# Designing a minibinder for a nuclear transport factor 2 family protein

Target, a nuclear transport factor 2 family protein: MSAAPGRSQASSHRSPQGEGIPTTAAPDFSGVTAVLGDYFAGLRHSDTARLKRAFHPEAHYFCATDGTLLHLDMARYFPVVEQRPSPASQGHPPTDRILAIEFAGPVTAFAKLECSIPPKFFTDFLVLLKLDGRWQIVSKVFHYETRQE

Starting binder: MKTKQFKITDKNGEEYYLVVVYNPETGRVQLFLVAKEGSLLAHIDDDIDEFEEEIEEILKKVL

Here is the predicted structure of the unmutated complex.
Amino acid sequence: MSAAPGRSQASSHRSPQGEGIPTTAAPDFSGVTAVLGDYFAGLRHSDTARLKRAFHPEAHYFCATDGTLLHLDMARYFPVVEQRPSPASQGHPPTDRILAIEFAGPVTAFAKLECSIPPKFFTDFLVLLKLDGRWQIVSKVFHYETRQE
Amino acid sequence: MKTKQFKITDKNGEEYYLVVVYNPETGRVQLFLVAKEGSLLAHIDDDIDEFEEEIEEILKKVL
Repeated sequence: MSAAPGRSQASSHRSPQGEGIPTTAAPDFSGVTAVLGDYFAGLRHSDTARLKRAFHPEAHYFCATDGTLLHLDMARYFPVVEQRPSPASQGHPPTDRILAIEFAGPVTAFAKLECSIPPKFFTDFLVLLKLDGRWQIVSKVFHYETRQE
Repeated sequence: MKTKQFKITDKNGEEYYLVVVYNPETGRVQLFLVAKEGSLLAHIDDDIDEFEEEIEEILKKVL
């Protein structure tokens, strides 16, 4: 009879999602800016693979610049990006800027940005959450101005 | 995009983060001064060539 007790491997089935990062942890700026980098490059190159990394699948997109609510989920938003010629392919210079990054605790962030898909120039308000160690945009709300060249 | 983050304590013991973001697509460097709780911003945005010396000067002043 073998008496080899099965131990040294603690089986854990816990899901610690509610226990998160302590409120006093340093803000994760590099995690947020990595997502913003994918966002900017995704728009500049019409690269929906990068945008899918940046956005949560349940994210929503809102604008009221023309006086009516424009609201898209990701299934409707990504084809719009994919179907247009990219600003980079049209020779437009990059205009991406981060105007603000703010945190509410370790897993909630806001970013104010500028970018463009000429002739439209955007000011974006993005809300981001960190879920399962990963930052993702959950809301994009923006205003645009159309400029003549 | 490349980001570096520095925790800064002033002479009164108040904590801040100095955040440097470089965007190689635009050639711009952005510098954010952010409160410990994640709000409050001072913001500088300039070409990388101008910014290296300014970053050193700012770090010397806050440290």

All structures and outcomes here come from computer prediction, not measurement, and real binding may differ.

## Candidate 1

The baseline, meaning the best design so far, is initially the starting binder. Its strand residue Gln30 packs against target Ile98 and hydrogen-bonds to that residue's backbone, while Val34 touches target Phe29. What do the replacements Gln30→Lys and Val34→Ile do?

Prediction: The candidate is a poorer predicted binder, with no reliable placement on the target. Lysine lacks glutamine's amide and may not sustain the backbone bond, though either replacement could be responsible.

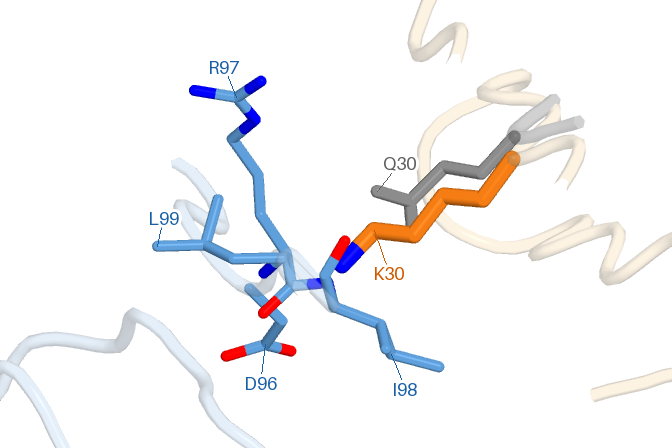
Gln30→Lys overlaid on the earlier pose near target Arg97 and Ile98, with the old side chain gray, the new one orange and target residues blue. Here and below, any dashes link polar atoms that lie close in one sampled model; a bond that most other predictions lack is treated as absent in the text.

## Candidate 2

Binder Val21, on a strand, rests against target Thr33, and Glu25, in a loop, forms a salt bridge with target Arg44. How do Val21→Met and Glu25→Pro fare?

Prediction: They give a poorer predicted binder whose position is uncertain. Proline removes the charge and restricts the loop, and methionine may be too long for valine's place.

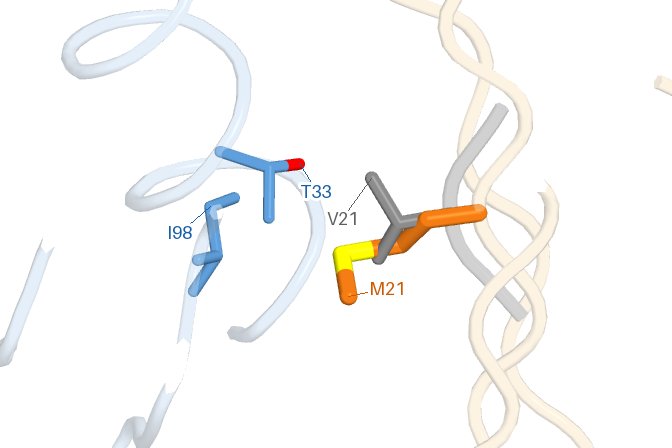
Val21→Met with target Thr33 and Ile98.

## Candidate 3

Binder Thr3, on the first strand, touches target Phe29 and Ser30 and hydrogen-bonds to target Thr33. What if Thr3→Asn joins Glu25→Leu and Gln30→Phe, at the residues contacting target Arg44 and Ile98?

Prediction: This is a poorer predicted binder, again without a dependable pose. Three polar contacts are disturbed together, so their individual importance stays unclear.

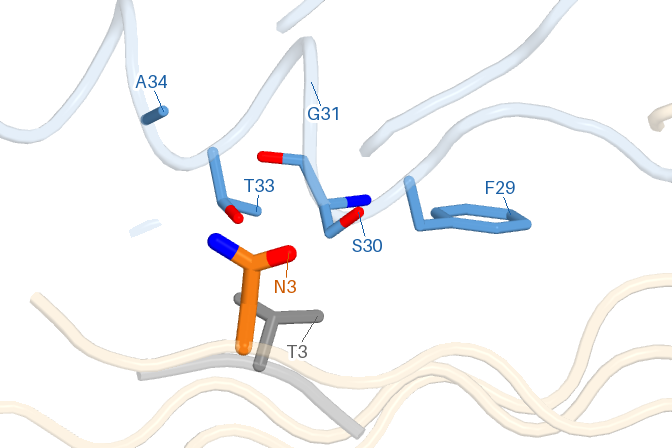
Thr3→Asn overlaid on the earlier pose beside target Phe29, Ser30 and Thr33.

## Candidate 4

Binder loop residue Glu37 only grazes target Phe103. Does Glu37→Thr matter?

Prediction: Predicted binding is about the same, and the baseline stays. Threonine is equally peripheral. Binder Leu40 gains a backbone hydrogen bond to target Glu102, without evident benefit.

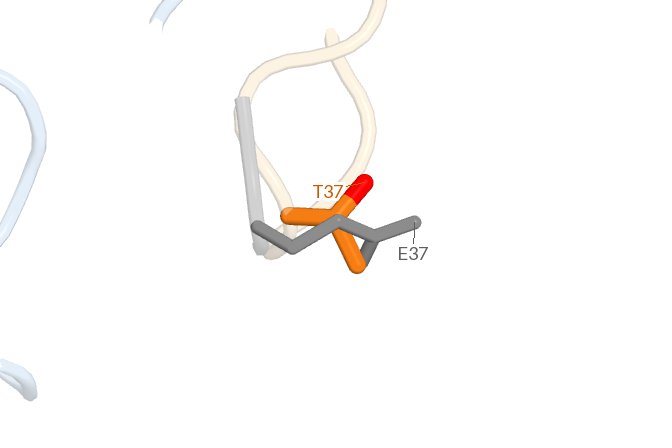
Glu37→Thr, with no target residue near enough to show.

## Candidate 5

Glu54, on the binder's helix, has no lasting contact with the target. What comes of reversing its charge with Glu54→Lys?

Prediction: The result is a better predicted binder and becomes the baseline. Lys54 also stays clear of the target, but binder Arg28 now packs against target Arg97, and the Leu40 backbone bond appears. The benefit may be indirect, perhaps through easing the binder's negative charge.

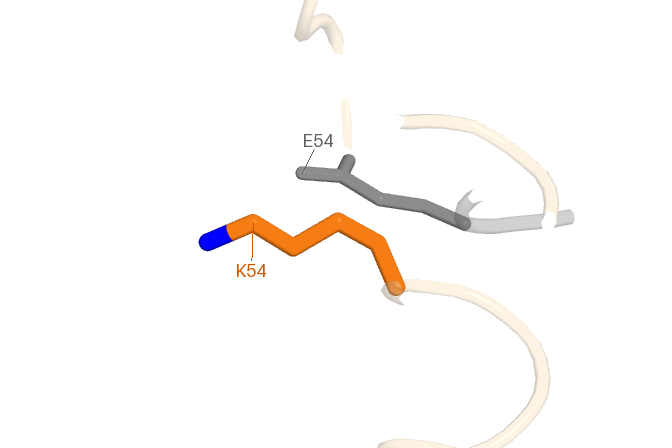
Glu54→Lys, with the old binder overlaid on the new pose and no target residue close enough to draw.

## Candidate 6

Binder Gly27, on a strand, makes no stable target contact, and Glu37 skims target Phe103. How does the binder take the larger side chains of Gly27→Lys and Glu37→Tyr?

Prediction: It becomes a poorer predicted binder. Lys27 finds no partner, while Tyr37 reaches target Thr23. Binder Thr3 adds packing on target Thr33, but the Arg28 contact disappears, as do the backbone bonds from binder Gly38 and Leu40 to target Phe103 and Glu102. Those losses suggest a displaced loop.

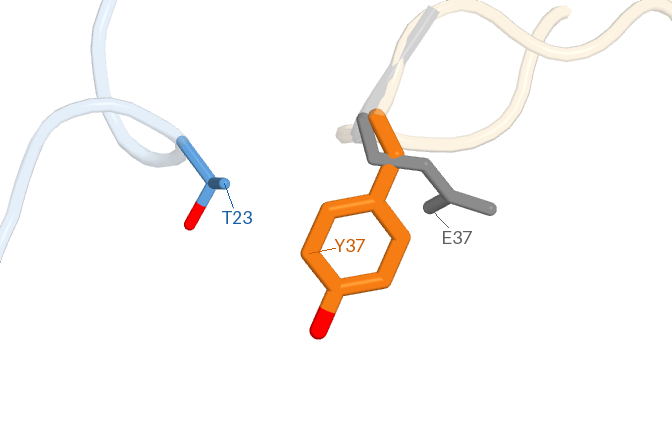
Glu37→Tyr beside target Thr23.

## Candidate 7

Binder strand residue Lys4 has no regular target partner. His43, on the fourth strand, packs against target Leu99 and hydrogen-bonds to the backbone of target Ile98. What follows from Lys4→Leu and His43→Met?

Prediction: The candidate is a comparable predicted binder and is not kept. Leu4 makes no contact, and Met43 retains the packing without the hydrogen bond, suggesting that bond is dispensable. Binder Asn23 also loses a hydrogen bond to target Asp96.

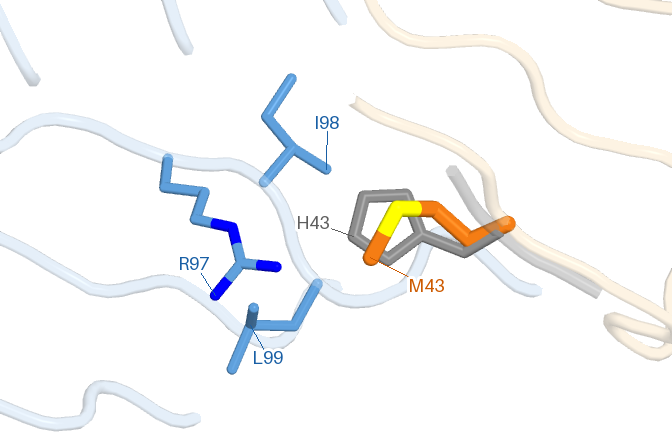
His43→Met alongside target Arg97, Ile98 and Leu99.

## Candidate 8

Binder loop residue Leu40 lies against target Ala100 and Glu102, with a backbone bond to the latter. What is the effect of Leu40→His?

Prediction: There is little change in predicted binding, so the baseline stands. Histidine covers the same two residues, although the backbone bond and binder His43's bond to target Ile98 are absent. This partly polar patch seems to accept either side chain.

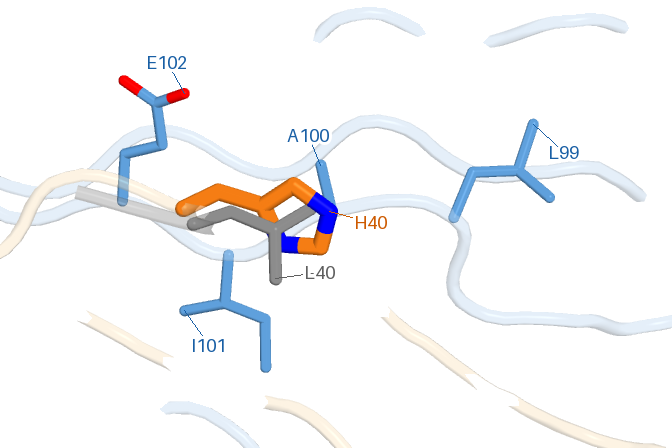
Leu40→His over target Ala100 and Glu102.

## Candidate 9

Binder Glu37 sits at the fringe of target Phe103, and His43 contacts target Ile98 and Leu99. What happens with Glu37→Gln and His43→Ser?

Prediction: This is about as good a predicted binder, and the baseline is unchanged. Gln37 remains marginal, and the short serine loses both of histidine's contacts. Position 43 appears forgiving.

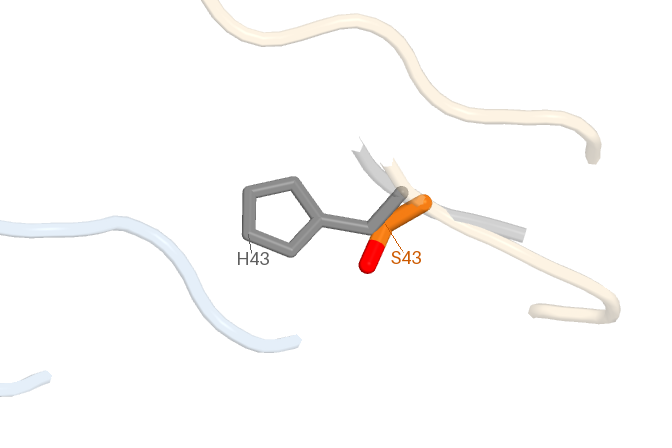
His43→Ser, with the old binder overlaid on the new pose and no target residue within drawing range.

## Candidate 10

In this baseline, binder Glu25 only brushes target Ala41, His45 and Arg50, while strand residues Gln30 and Phe32 both press on target Ile98. Where do Glu25→Asp, Gln30→Leu and Phe32→Arg lead?

Prediction: They make a far poorer predicted binder, with no trustworthy pose. Leucine cannot form glutamine's side-chain hydrogen bond, and arginine puts a charge against hydrophobic Ile98. Both are plausible causes, though neither is tested alone.

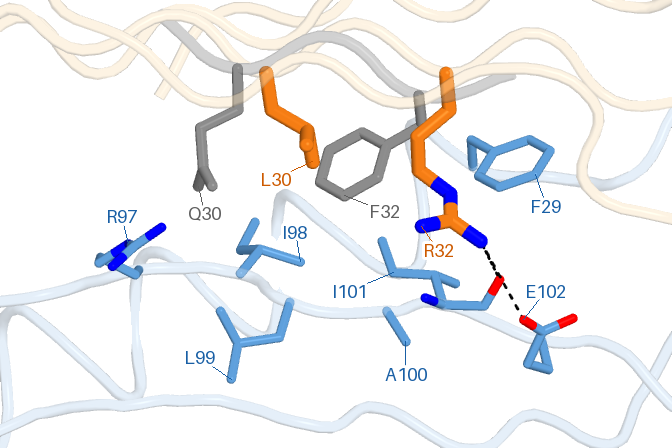
Phe32→Arg and Gln30→Leu facing target Phe29 and the strand from Arg97 to Glu102.

## Candidate 11

Binder Glu25 has only glancing contacts, Val34 touches target Phe29, and Phe51, on the helix, has no consistent target contact. What do Glu25→Gln, Val34→Ser and Phe51→Leu produce?

Prediction: A better predicted binder emerges, and all three replacements enter the baseline. Gln25 packs against target Ala41 and Arg44 and hydrogen-bonds to target Asp96, an acid that glutamate would tend to repel. Ser34 still touches Phe29, and Leu51 makes no contact. Binder Arg28 leaves target Arg97, separating two positive charges. Either this or the new bond could help.

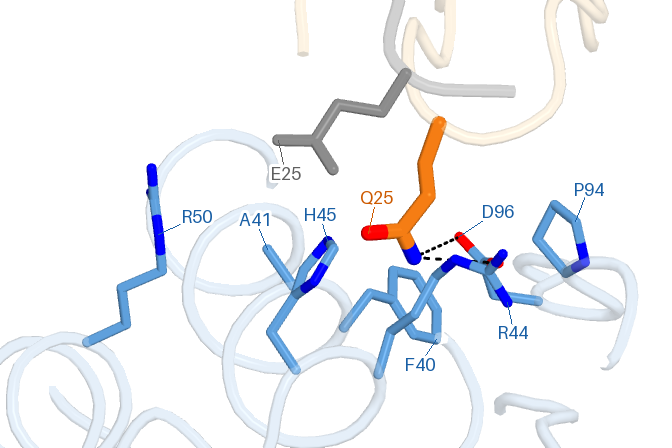
Glu25→Gln among target Ala41, Arg44 and Asp96.

## Candidate 12

Binder strand residue Glu15 has no steady partner, Gln30 bonds to the backbone of target Ile98, and loop residue Ser39 scarcely reaches target Glu102. How do Glu15→Phe, Gln30→Leu and Ser39→Arg compare?

Prediction: Together they yield a poorer predicted binder. Phe15 and Arg39 add no firm contact. Leu30 keeps the packing but loses the hydrogen bond, and binder Arg28 again approaches the like-charged target Arg97. Hydrophobic contact alone may be insufficient at position 30.

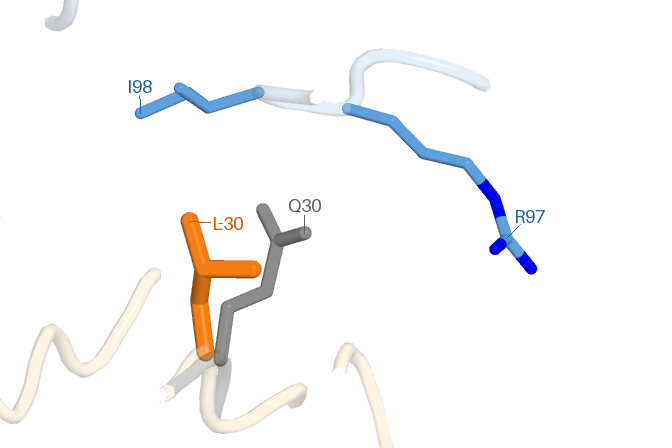
Gln30→Leu next to target Arg97 and Ile98.

## Candidate 13

Binder strand residues Phe6 and Ala35 do not engage the target. His43 packs against target Leu99 and now hydrogen-bonds to that residue's backbone. What about Phe6→Tyr, Ala35→Asp and His43→Met?

Prediction: This combination is a better predicted binder and takes over as the baseline. Met43 keeps only the packing, and Tyr6 and Asp35 make no steady contact. Methionine suits a leucine neighbor, but it brought no gain in candidate 7, and the contacts leave this improvement unexplained.

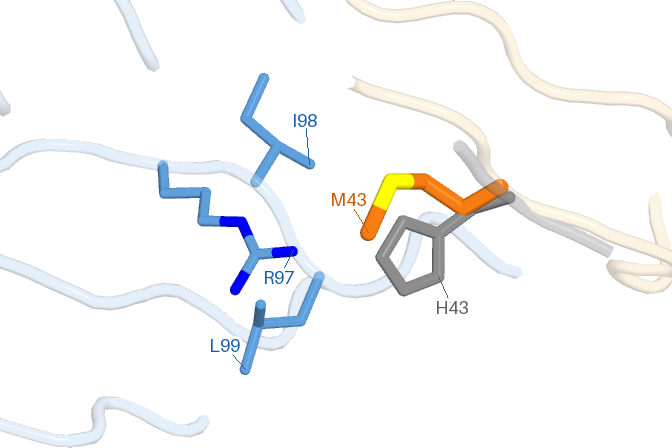
His43→Met near target Arg97, Ile98 and Leu99.

## Candidate 14

Binder strand residues Val19 and Ser34 both touch target Phe29, and Leu40 covers target Ala100 and Glu102. What results from Val19→Met, Ser34→Ala and Leu40→Tyr?

Prediction: The candidate is a poorer predicted binder. Both Phe29 contacts persist. Tyr40 keeps Ala100 and the backbone bond but stops packing on Glu102, while binder Gln25 shifts from target Pro94 to Ala41. The bulkier side chains at 19 and 40 may fit less well.

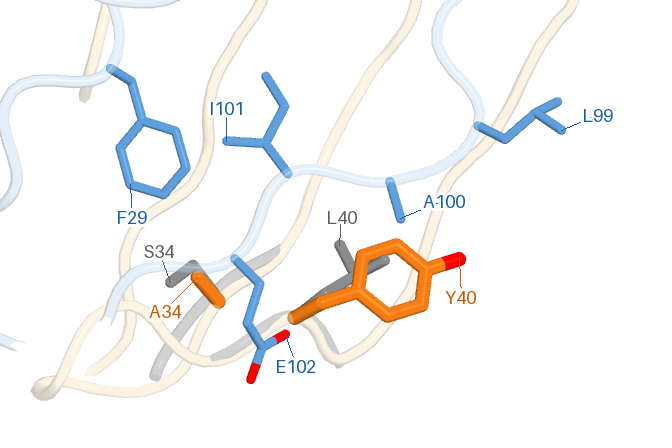
Leu40→Tyr and Ser34→Ala with target Phe29, Ala100 and Glu102.

## Candidate 15

Binder Leu40 packs on target Ala100 and Glu102, while Asp46, on the fourth strand, holds no target contact. What do Leu40→His and Asp46→Thr bring?

Prediction: The pair makes a far better predicted binder, which becomes the baseline. His40 preserves the packing and the backbone bond to Glu102, and Thr46 has no target partner. Binder Gln25 trades target Pro94 for Ala41, and binder Thr26 leaves target Asp96.

These shifts hardly explain so large a gain. Leu40→His alone made little difference in candidate 8, so threonine's preference for strands may matter, but the baseline has changed since then and the credit remains uncertain.

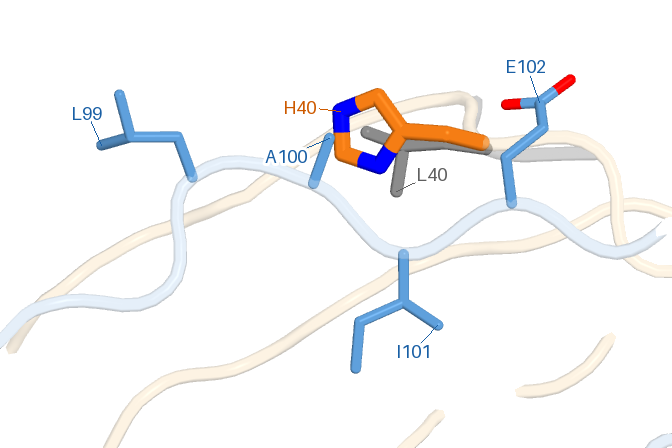
Leu40→His against target Ala100 and Glu102.

## Candidate 16

Binder Thr3 touches target Phe29 and Ser30 and hydrogen-bonds to target Thr33. What does the similarly branched but nonpolar Thr3→Ile do?

Prediction: It gives a poorer predicted binder. Isoleucine packs against all three residues but cannot make the hydrogen bond. Binder Met1 gains target Leu36, while binder Val21 loses Thr33. This lone replacement suggests that threonine's hydroxyl and compact size are worth more than extra hydrophobic surface.

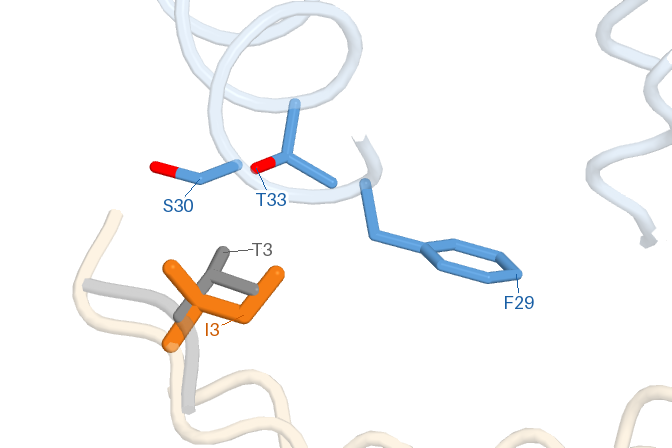
Thr3→Ile beside target Phe29, Ser30 and Thr33.

## Candidate 17

Binder Gln25 contacts target Ala41, Arg44 and Asp96, and Met43 rests on target Leu99. How do Gln25→Phe and Met43→Gln turn out?

Prediction: The outcome is a poorer predicted binder. Phe25 retains only Ala41, and Gln43 just skims target residues 97 to 99, although binder Gln5 gains a bond to the backbone of target Phe29. Since position 43 tolerated serine earlier, losing the polar fit at 25 is the likelier cause.

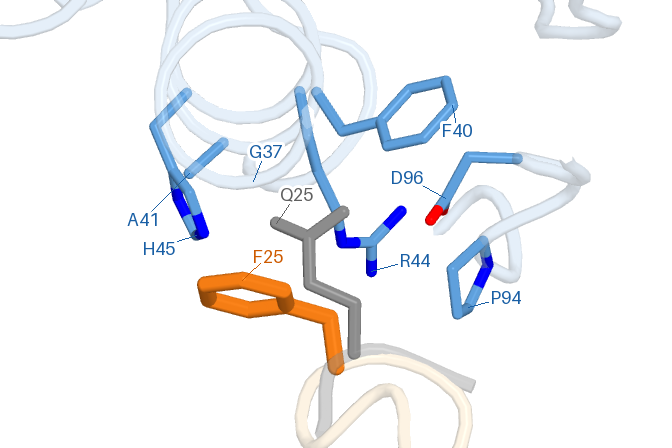
Gln25→Phe amid target Ala41, Arg44 and Asp96.

## Candidate 18

Binder Val19 touches target Phe29, and loop residue Gly38 forms a backbone-to-backbone hydrogen bond with target Phe103. What changes with Val19→Ile and Gly38→Gln?

Prediction: This candidate is a poorer predicted binder. Both contacts survive, and Gln38 adds packing against target Pro27 and Phe103. However, binder Tyr17, Gln25 and Ser34 lose contact with target Ala26, Ala41 and Phe29, respectively. The added bulk may nudge the binder out of position.

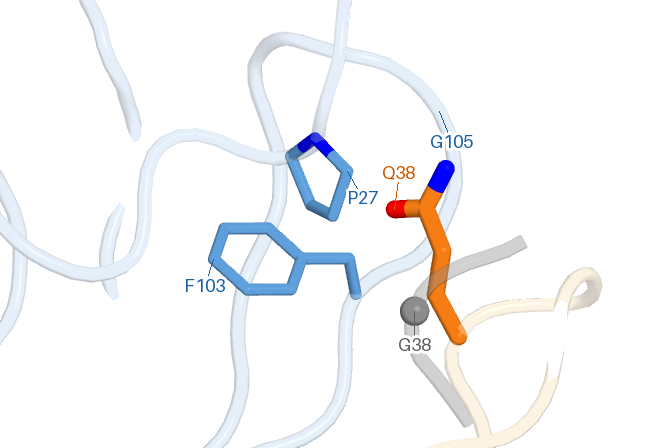
Gly38→Gln near target Pro27 and Phe103.

## What this target wants from a binder

The best design is candidate 15, a far better predicted binder than the start, with a confidently modelled interface. It carries Phe6→Tyr, Glu25→Gln, Val34→Ser, Ala35→Asp, Leu40→His, His43→Met, Asp46→Thr, Phe51→Leu and Glu54→Lys.

Final binder: MKTKQYKITDKNGEEYYLVVVYNPQTGRVQLFLSDKEGSHLAMIDTDIDELEEKIEEILKKVL

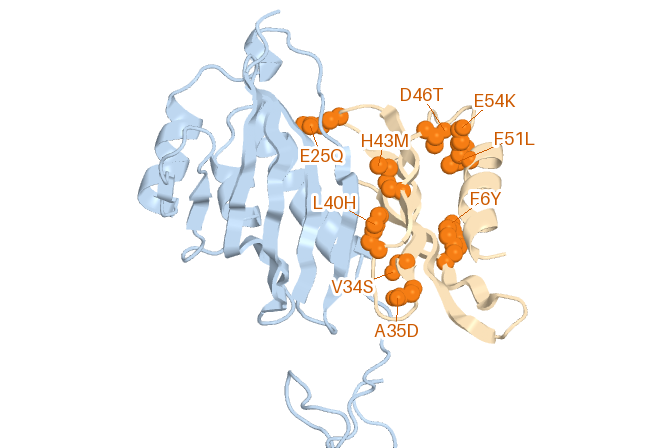
The final complex, with the target pale blue, the binder pale orange and side chains that differ from the start as orange spheres.

The predictions favor hydrophobic packing around target Phe29 and Ile98, secured by polar contacts. Binder Val19 and Ser34 meet Phe29, Val21 meets target Thr33, and Met1 and Phe32 cover Ile98. Thr3 supplies a hydroxyl for Thr33, and Gln5 and Tyr17 hold the target loop around Pro27.

Along the target strand, the favored arrangement has binder Gln30's amide bonding to the Ile98 backbone, Asp45 pairing with Arg97, and the backbones of Gly38 and His40 bonding to Phe103 and Glu102. Nearby, a neutral amide at binder position 25 suits the space between target Arg44 and Asp96. Binder position 43 is more tolerant, and replacements away from the interface deserve attention because every improved candidate includes at least one.

The predictions argue against nonpolar side chains at binder positions 3, 25 and 30, a positive charge at 32, and extra bulk at 19, 21 or 38. Only the warning at position 3 rests on a single replacement; the others are inferred from combinations.